# Tuning an antibody against a citrate lyase acyl carrier protein

The target is a citrate lyase acyl carrier protein from Spirochaetota, possibly a single domain of it.

Target sequence: MEFIKSEAGSLESSDCLVSVEPSENFILEIVSTVDKQFHELIINDIKSTIEKFKNQHGISELPLKVKIEDRGALSFALKARVMTALSRSIKR

The binder is an antibody Fv, starting from these chains: VH: EVQLQQSGPELEKPGASVKISCMASGYTFTDYDMNWVKQSNGKSLEWIGNIDPYDGDTRYNQKFKDKATLTVDKSSSTAYMQLKSLTSEDSAVYYCARDGSRRVVPSALDYWGQGTSVTVSS VL: DIVMTQSPATLSVTPGDRVSLSCRASQSLFNILHWYQQKSHESPRLLIKYNQPVGIPSRFSGSGSGSDFTLSINSVEPEDVGVYYCQNYEDGTLTFGSGTKLEIK

Backbone model:
Amino acid sequence: MEFIKSEAGSLESSDCLVSVEPSENFILEIVSTVDKQFHELIINDIKSTIEKFKNQHGISELPLKVKIEDRGALSFALKARVMTALSRSIKR
Amino acid sequence: EVQLQQSGPELEKPGASVKISCMASGYTFTDYDMNWVKQSNGKSLEWIGNIDPYDGDTRYNQKFKDKATLTVDKSSSTAYMQLKSLTSEDSAVYYCARDGSRRVVPSALDYWGQGTSVTVSS
Amino acid sequence: DIVMTQSPATLSVTPGDRVSLSCRASQSLFNILHWYQQKSHESPRLLIKYNQPVGIPSRFSGSGSGSDFTLSINSVEPEDVGVYYCQNYEDGTLTFGSGTKLEIK
Repeated sequence: MEFIKSEAGSLESSDCLVSVEPSENFILEIVSTVDKQFHELIINDIKSTIEKFKNQHGISELPLKVKIEDRGALSFALKARVMTALSRSIKR
Repeated sequence: EVQLQQSGPELEKPGASVKISCMASGYTFTDYDMNWVKQSNGKSLEWIGNIDPYDGDTRYNQKFKDKATLTVDKSSSTAYMQLKSLTSEDSAVYYCARDGSRRVVPSALDYWGQGTSVTVSS
Repeated sequence: DIVMTQSPATLSVTPGDRVSLSCRASQSLFNILHWYQQKSHESPRLLIKYNQPVGIPSRFSGSGSGSDFTLSINSVEPEDVGVYYCQNYEDGTLTFGSGTKLEIK
């Protein structure tokens, strides 16, 4: 399976921008404007979404760099942006 | 050049407190979280906690939350760790270490201070 | 409550050998794993972030995912003597492995 560069979302308030690009190793970068006390919730939302994507496509190692720039997105929006960016990264 | 310069060795008695400093240079101090790490017996590494120098927000390893207090002074680009109620088990080398900016994940410690030896003896 | 177990505890090798240092987690990790080198009388130094070298000699490489990670040195040099630590971030906590001491025969 081949991958291409993709994006989903925006840097607007209450949204997040998810950027995906091919990489030799899986890299996850998360930046957020919310307080540290909410960081583990954000991490878990992103991890669960990435695992769901891997399971849907039968991928054990994801050859992508995933960068999330969060501006306070609600959990459902964060998950949707991550899944959309990952889905867009699949080369047709 | 990024540098983290720690204060010198401490020799203290049980029950005392000590405050270790870590002065940062070569980068924008408020852009990166500062971490503290304990090294026991010259090998075992334990994360104590971190502090965001921008607003002073802290996170502690549960093991150390009643032992250590992390603070910063933005004007001097200096991070501090205070250890209270010292016992012989607090004898160790303590490091400050910077991680990547205010990233939620991952935390990789890219620059380390030279270490501060704390010896607690009766 | 993740336990990071490194093996072997000590590895004695000859210069030029290819070596592999193991880091095993008690739980599956989300590839958030880093490697540090600590030489005698020095502070730890970040070598590998997400299995990617960080400005270090090309002979060092990281690999693995889930619960099993490996630091590889494809041709050991005498300057590589030291203790190697893996480290993860999970549930708000950084956890270090037990360390592997690399020695030259």

The site combines a target strand, Ile27 to Ser32, with a helix bearing Lys36, His39, Glu40, Ile43, Lys47, Ile50 and Glu51. Nearby loops contribute Asn25, Phe26 and Asp35. Numbering is sequential along each chain, and residues not assigned to the heavy or light chain belong to the target.

Every structure and binding effect described here is computed, not measured. Each round applies one or more swaps to the parent sequence, the best design up to that point.

## Round 1: heavy-chain Arg103His and Val105Ile, light-chain Asp91Asn

What do two swaps in CDR-H3 and one in CDR-L3 achieve? The predicted effect is positive, and all three enter the parent sequence.

Heavy-chain His103 gives up arginine's salt bridge to Glu29 but rests against Glu29 and Val31. Heavy-chain Ile105 keeps valine's contacts with Ile30 and Ile43 and also reaches Leu28. Light-chain Asn91 loses a backbone hydrogen bond to Glu40 but no longer puts a negative charge beside it. Fuller packing and less repulsion may both help, though the credit cannot be divided.

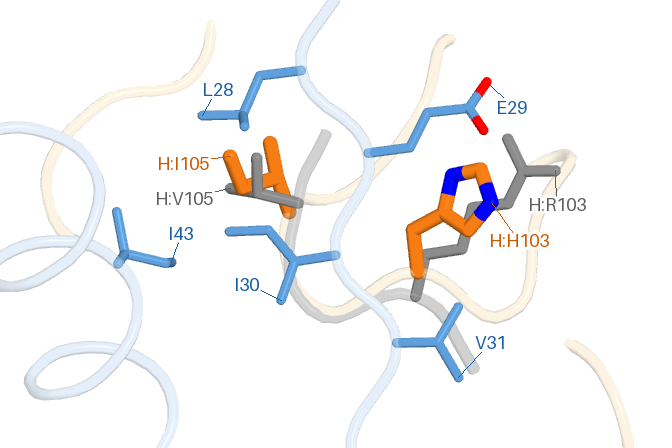
Heavy-chain Arg103His and Val105Ile near target Leu28, Glu29, Ile30, Val31 and Ile43, with old side chains gray, new ones orange and target residues blue. The close-ups each come from a single predicted structure, whose polar contacts are dashed; some don't hold up in repeat predictions, and the text doesn't count them.

## Round 2: heavy-chain Val104Glu and Pro106Phe

How does CDR-H3 respond to an acid and an aromatic ring? The modelled interaction gets stronger, and both swaps are kept.

Heavy-chain Val104 had a backbone hydrogen bond to Ile30 and broad contacts with strand and helix. The glutamate instead sits near the like-charged Glu29, which looks unhelpful. However, heavy-chain Phe106 lies against Leu28, Ile30 and Ile43, where proline made no lasting contact. Covering this hydrophobic patch plausibly outweighs the losses.

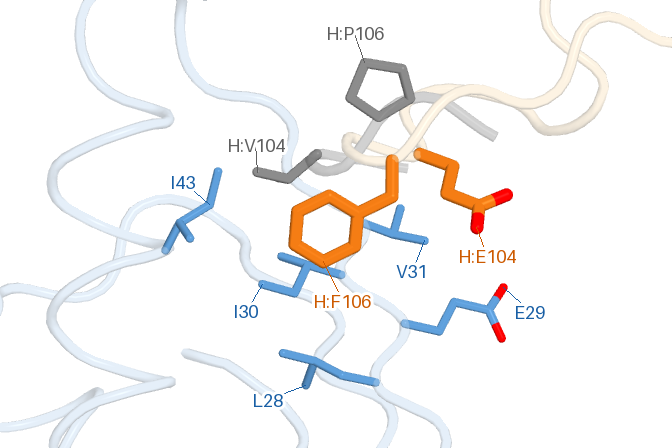
Heavy-chain Val104Glu and Pro106Phe near target Leu28, Glu29, Ile30 and Ile43, with the old binder laid onto the new pose.

## Round 3: heavy-chain Asp52His, light-chain Tyr50Asn

What follows from changing CDR-H2 and CDR-L2 together? The design is predicted to bind far worse, so the parent sequence stands.

Heavy-chain Asp52 only grazed Lys36, and histidine makes no stable contact. Light-chain Asn50 preserves tyrosine's hydrogen bond to the Leu28 backbone but loses its packing against Ile27 and Leu28. The missing ring is a likely cause, although removing an acid near Lys36 could contribute.

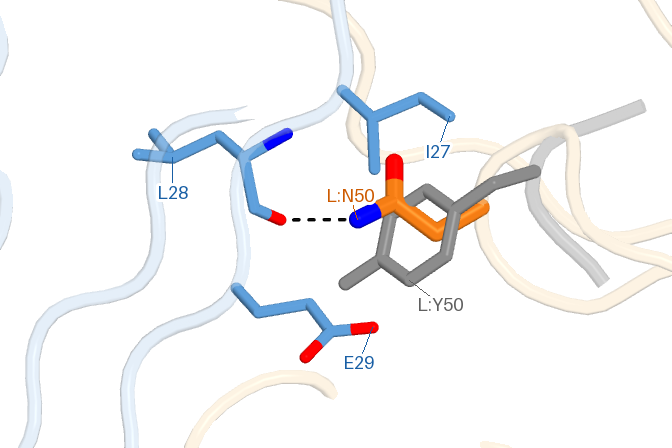
Light-chain Tyr50Asn beside target Ile27, Leu28 and Glu29.

## Round 4: heavy-chain Gly100Ala, light-chain Gly92Ala

What does a methyl group in each CDR3 do? Its predicted effect is positive, and the parent sequence takes both alanines.

Heavy-chain position 100 has no persistent target contact either way. Light-chain Ala92 retains the backbone hydrogen bond to Glu40 and now also nestles against that residue. Alanine is less flexible than glycine, so either swap might also steady its loop.

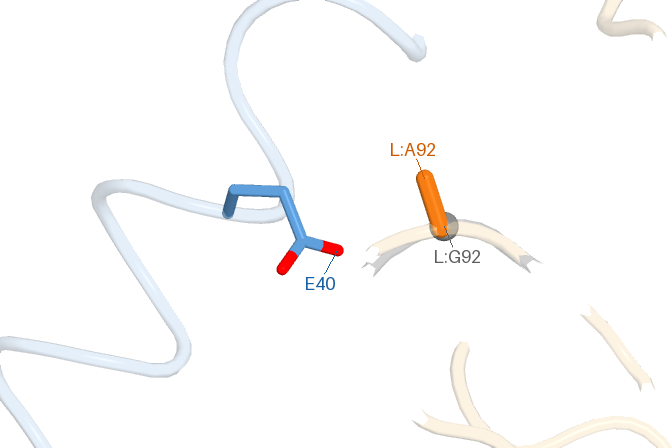
Light-chain Gly92Ala beside target Glu40.

## Round 5: light-chain Ala92Leu

How does leucine compare at this CDR-L3 position? The modelled interaction gets much weaker, and alanine stays.

Leucine loses the hydrogen bond to Glu40 and merely brushes His39 and Glu40, while the binder shifts on the target. The space beside the helix apparently accepts a methyl group but not this bulkier side chain.

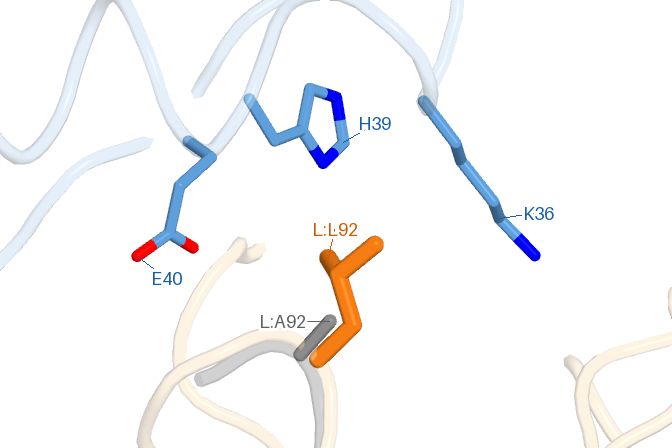
Light-chain Ala92Leu near target Lys36, His39 and Glu40.

## Round 6: light-chain Gln52Lys and Tyr89Gly

What about lysine in CDR-L2 with glycine in CDR-L3? The predicted effect is strongly negative, and neither is kept.

Light-chain position 52 trades a faint contact with Ile27 for faint ones with Glu24 and Asn25. Light-chain Tyr89 hydrogen-bonded to Glu40 and leaned on Ile43, and glycine does neither. The bond from light-chain Ala92 to Glu40 also disappears. Losing this hold on the helix probably explains most of the decline.

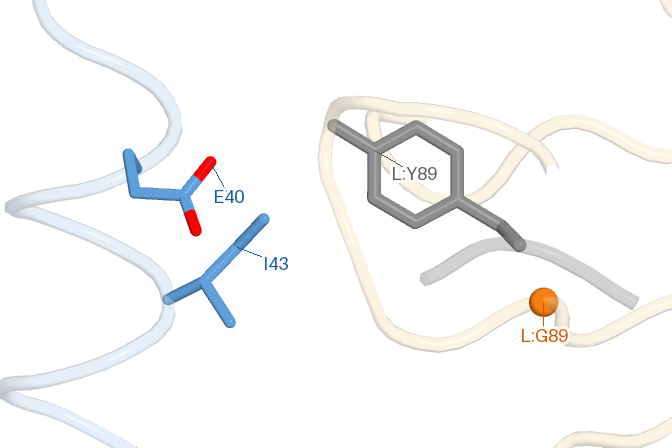
Light-chain Tyr89Gly near target Glu40 and Ile43.

## Round 7: light-chain Ile32Ala

What happens when this CDR-L1 side chain shrinks? The design is predicted to bind better and becomes the parent sequence.

Neither side chain holds a contact with the target. Next door, however, light-chain Asn31 moves its packing and hydrogen bond from Phe26 to Leu28, bonding to the backbone there. The benefit seems indirect, perhaps because the loop settles differently against the strand.

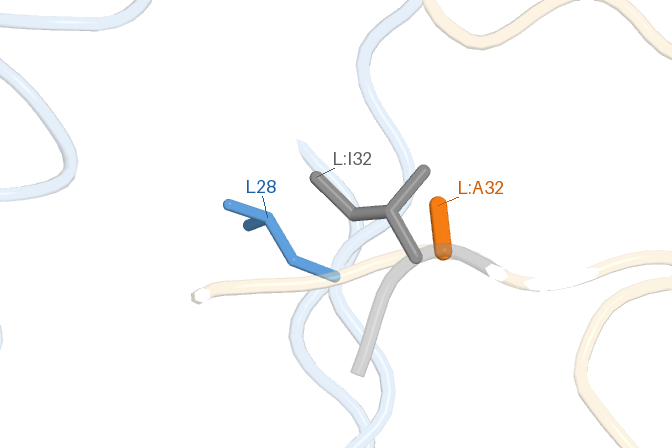
Light-chain Ile32Ala near target Leu28.

## Round 8: light-chain Phe30Met and Tyr50Gln

How do flexible side chains compare with rings in CDR-L1 and CDR-L2? Predicted binding is far worse, and both swaps are dropped.

Light-chain Phe30 spans Phe26, Leu28, Lys47, Ile50 and Glu51, whereas methionine misses Leu28 and Glu51. Light-chain Gln50 bonds to the Leu28 backbone but lacks the packing that tyrosine now makes with Ile27 and Glu29. Either loss of flat surface could be responsible.

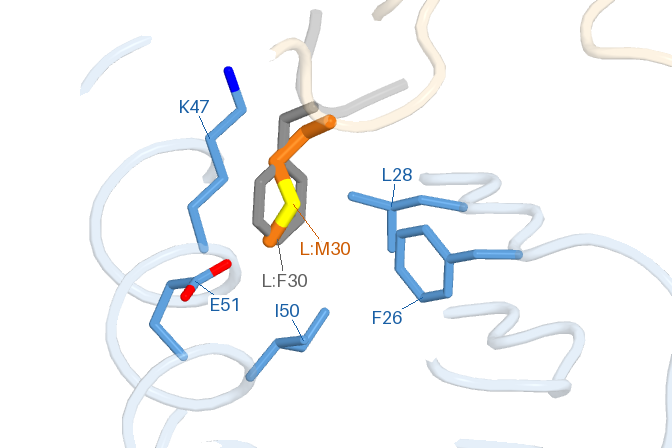
Light-chain Phe30Met among target Phe26, Leu28, Lys47, Ile50 and Glu51.

## Round 9: heavy-chain Ile105Ser

What does serine do at this CDR-H3 position? The predicted effect is sharply negative, so isoleucine remains.

In the parent sequence, heavy-chain Ile105 makes a backbone hydrogen bond with Ile30 and fits against Ile30, His39 and Ile43. With serine, the complex cannot be modelled reliably, so its contacts are unknown. A small polar group presumably suits this largely hydrophobic spot poorly.

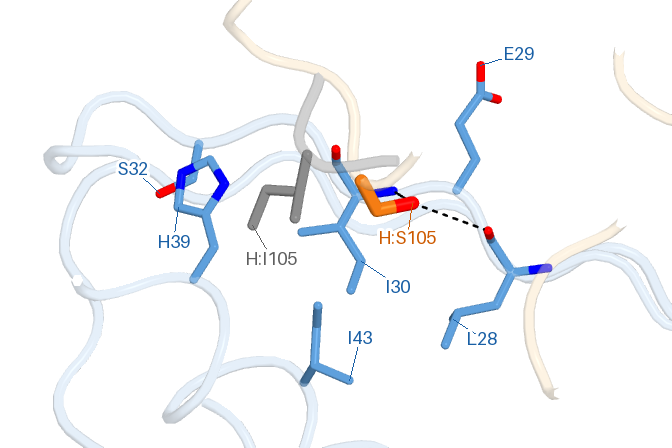
Heavy-chain Ile105Ser near target Ile30, His39 and Ile43.

## Round 10: heavy-chain Glu104Asp, light-chain Tyr50Asn

How does a shorter acid in CDR-H3 combine with asparagine in CDR-L2? The modelled interaction gets far weaker, and the pair is discarded.

Heavy-chain Asp104 escapes the like-charge contact with Glu29 but only skims Ile30 and Val31. Light-chain Asn50 again bonds to the Leu28 backbone without the tyrosine's packing. The resemblance to round 3 points toward the lost ring, though neither round isolates it.

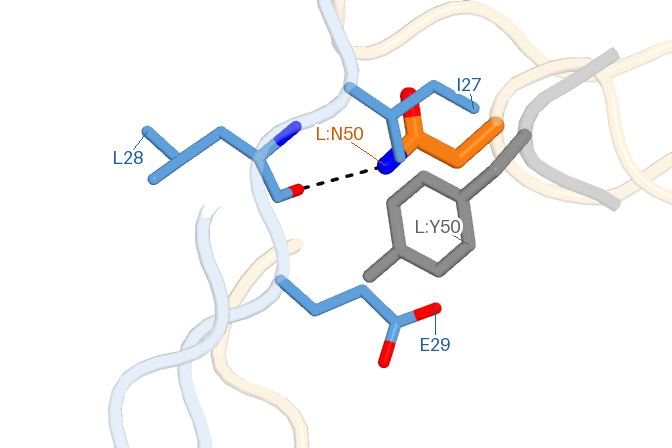
Light-chain Tyr50Asn beside target Ile27, Leu28 and Glu29.

## Round 11: light-chain Asn31Gly and Tyr50Ile

What comes of glycine in CDR-L1 and isoleucine in CDR-L2? This version is predicted to bind much worse, leaving the parent sequence unchanged.

Light-chain Gly31 loses asparagine's hydrogen bond and packing at Leu28. Light-chain Ile50 still meets Glu29 but not Ile27. Both swaps thin the contact along the strand, so the result cannot be pinned on either.

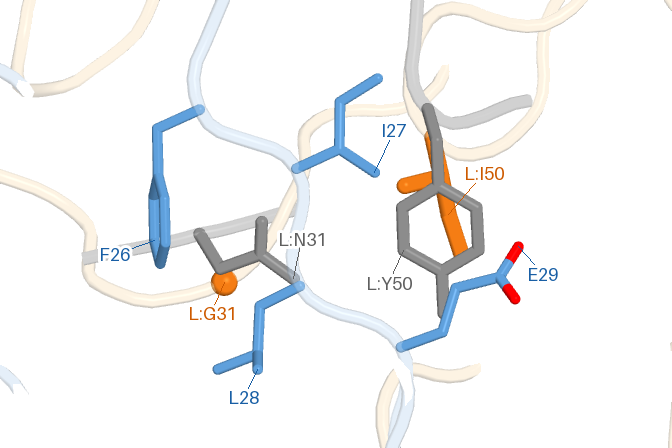
Light-chain Tyr50Ile and Asn31Gly along target Phe26, Ile27, Leu28 and Glu29.

## Round 12: heavy-chain Glu104Asp, light-chain Asn31Arg and Ala92Asn

Where do swaps across three loops lead? Their predicted effect is strongly negative, and none is adopted.

No dependable binding arrangement emerges. The swaps alter light-chain residues that held Leu28 and Glu40, plus the heavy-chain acid near Glu29. Arginine and asparagine may crowd their positions, but there are no contacts to confirm this.

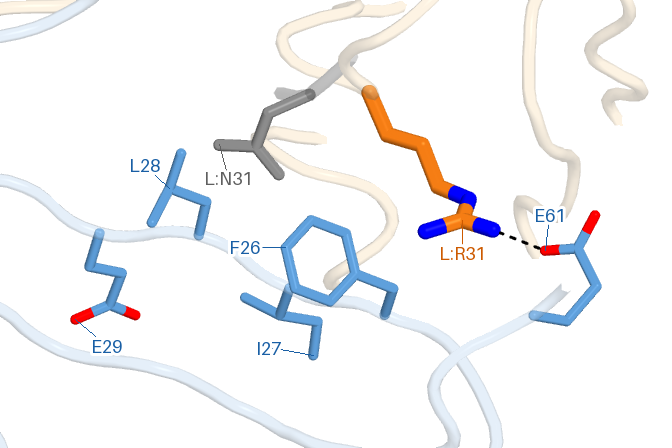
Light-chain Asn31Arg near target Phe26, Ile27, Leu28 and Glu29.

## Round 13: heavy-chain Arg102Asn, light-chain Phe30Ser

What do smaller polar residues bring to CDR-H3 and CDR-L1? The modelled interaction weakens greatly, and both are set aside.

Heavy-chain position 102 has only a glancing contact with Val31, before and after. Light-chain Ser30 hardly reaches Phe26, Leu28 and Lys47 and loses Ile50 and Glu51, while light-chain Asn31 slips from Leu28 back to Phe26. As in round 8, removing the phenylalanine is a plausible cause.

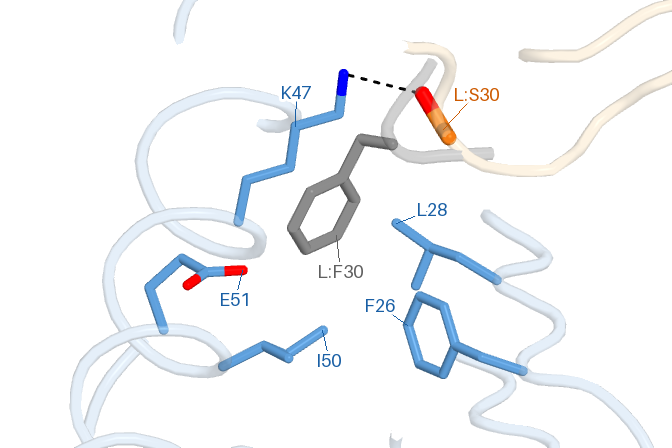
Light-chain Phe30Ser among target Phe26, Leu28, Lys47, Ile50 and Glu51.

## Round 14: heavy-chain Ile105Thr

How does threonine, branched like isoleucine, fare in CDR-H3? It is predicted to bind far worse and is not retained.

Threonine still contacts Ile30, His39 and Ile43, but the backbone hydrogen bond to Ile30 is gone. Together with serine's result, this suggests that the spot favors a fully nonpolar side chain over one bearing a hydroxyl.

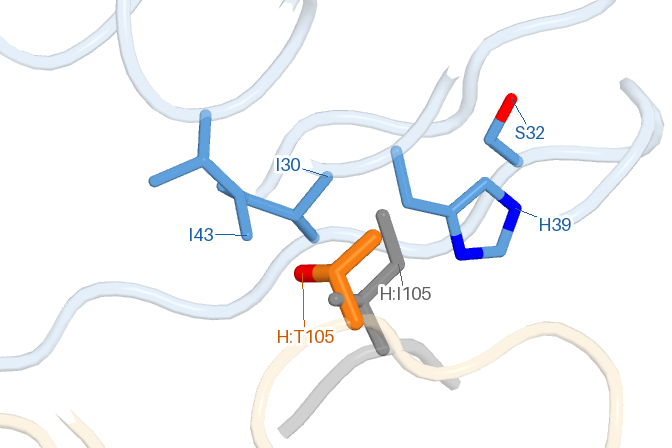
Heavy-chain Ile105Thr near target Ile30, His39 and Ile43.

## Round 15: heavy-chain Phe106Leu

What changes when one hydrophobic CDR-H3 residue replaces another? The predicted effect is large and negative, so phenylalanine stays.

Leucine meets the same Leu28, Ile30 and Ile43, so the local contacts do not explain the drop. The broader ring may fill the patch better. Farther away, heavy-chain Asp57 and Arg59 stop resting against Lys36, although heavy-chain Asp52 gains a salt bridge to it.

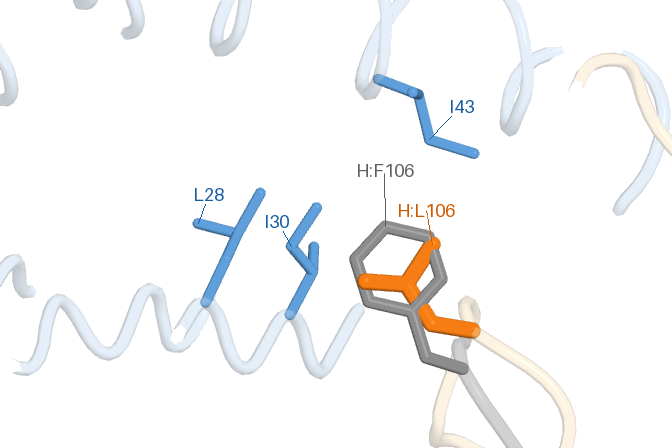
Heavy-chain Phe106Leu against target Leu28, Ile30 and Ile43.

## Round 16: heavy-chain Ile105Val, light-chain Asn31Gln

What if a CDR-H3 residue loses a carbon while a CDR-L1 residue gains one? The modelled interaction gets weaker, and the parent sequence is retained.

Heavy-chain Val105 keeps isoleucine's backbone bond and packing partners. Light-chain Gln31 loses the hydrogen bond to Leu28 and scarcely touches it, and light-chain Tyr89 loses its bond to Glu40. The longer amide may fit poorly, but valine's smaller size could also matter.

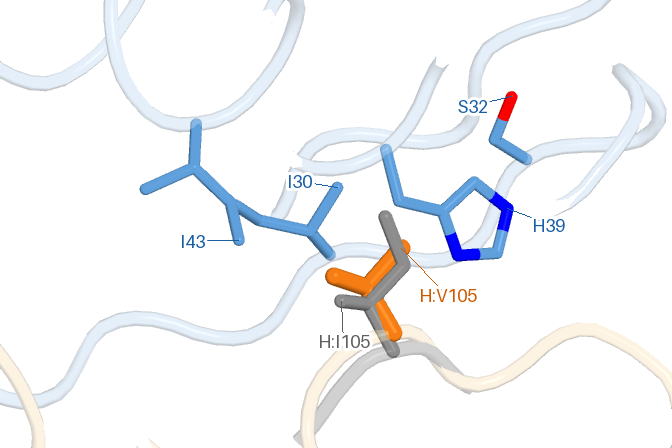
Heavy-chain Ile105Val near target Ile30, His39 and Ile43.

## The resulting design

The best design comes from round 7. It carries heavy-chain Gly100Ala, Arg103His, Val104Glu, Val105Ile and Pro106Phe, with light-chain Ile32Ala, Asp91Asn and Gly92Ala. It is predicted to bind far better than the start, and its interface is modelled with confidence.

Final sequence: VH: EVQLQQSGPELEKPGASVKISCMASGYTFTDYDMNWVKQSNGKSLEWIGNIDPYDGDTRYNQKFKDKATLTVDKSSSTAYMQLKSLTSEDSAVYYCARDASRHEIFSALDYWGQGTSVTVSS VL: DIVMTQSPATLSVTPGDRVSLSCRASQSLFNALHWYQQKSHESPRLLIKYNQPVGIPSRFSGSGSGSDFTLSINSVEPEDVGVYYCQNYENATLTFGSGTKLEIK

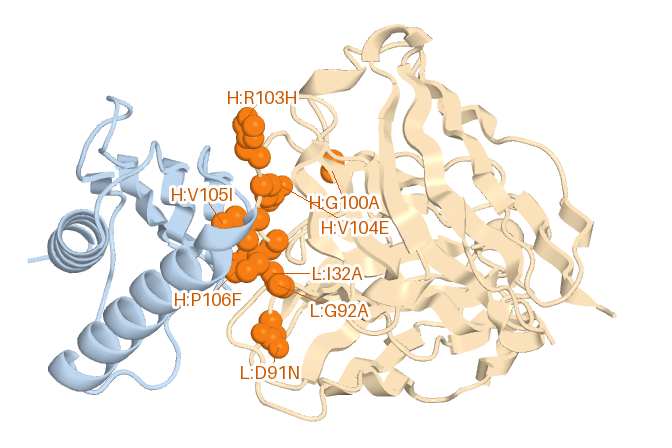
The final complex, with the target pale blue, the binder pale orange and side chains that differ from the start as orange spheres.

## What this target wants

The predictions favor hydrophobic cover over Leu28, Ile30 and Ile43, supplied by isoleucine at heavy-chain 105 and phenylalanine at heavy-chain 106. They also appear to favor aromatic rings at light-chain 30, between strand and helix, and light-chain 50, along the strand, although these were only changed alongside other swaps.

Around that core, the favored design hydrogen-bonds to the strand's backbone through heavy-chain His103 and Ile105 and light-chain Asn31. It holds Glu40 with light-chain Tyr89 and Ala92, while heavy-chain Asp33 and light-chain Glu90 form salt bridges with Lys36 and Lys47. Alanine is preferred to isoleucine at light-chain 32.

The predictions argue against polar residues at heavy-chain 105, leucine at heavy-chain 106, bulk at light-chain 92 and removal of the light-chain interface rings. Binder acids remain near Glu29 and Asp35, so those like-charge pairs seem tolerated, but nothing shows that they help.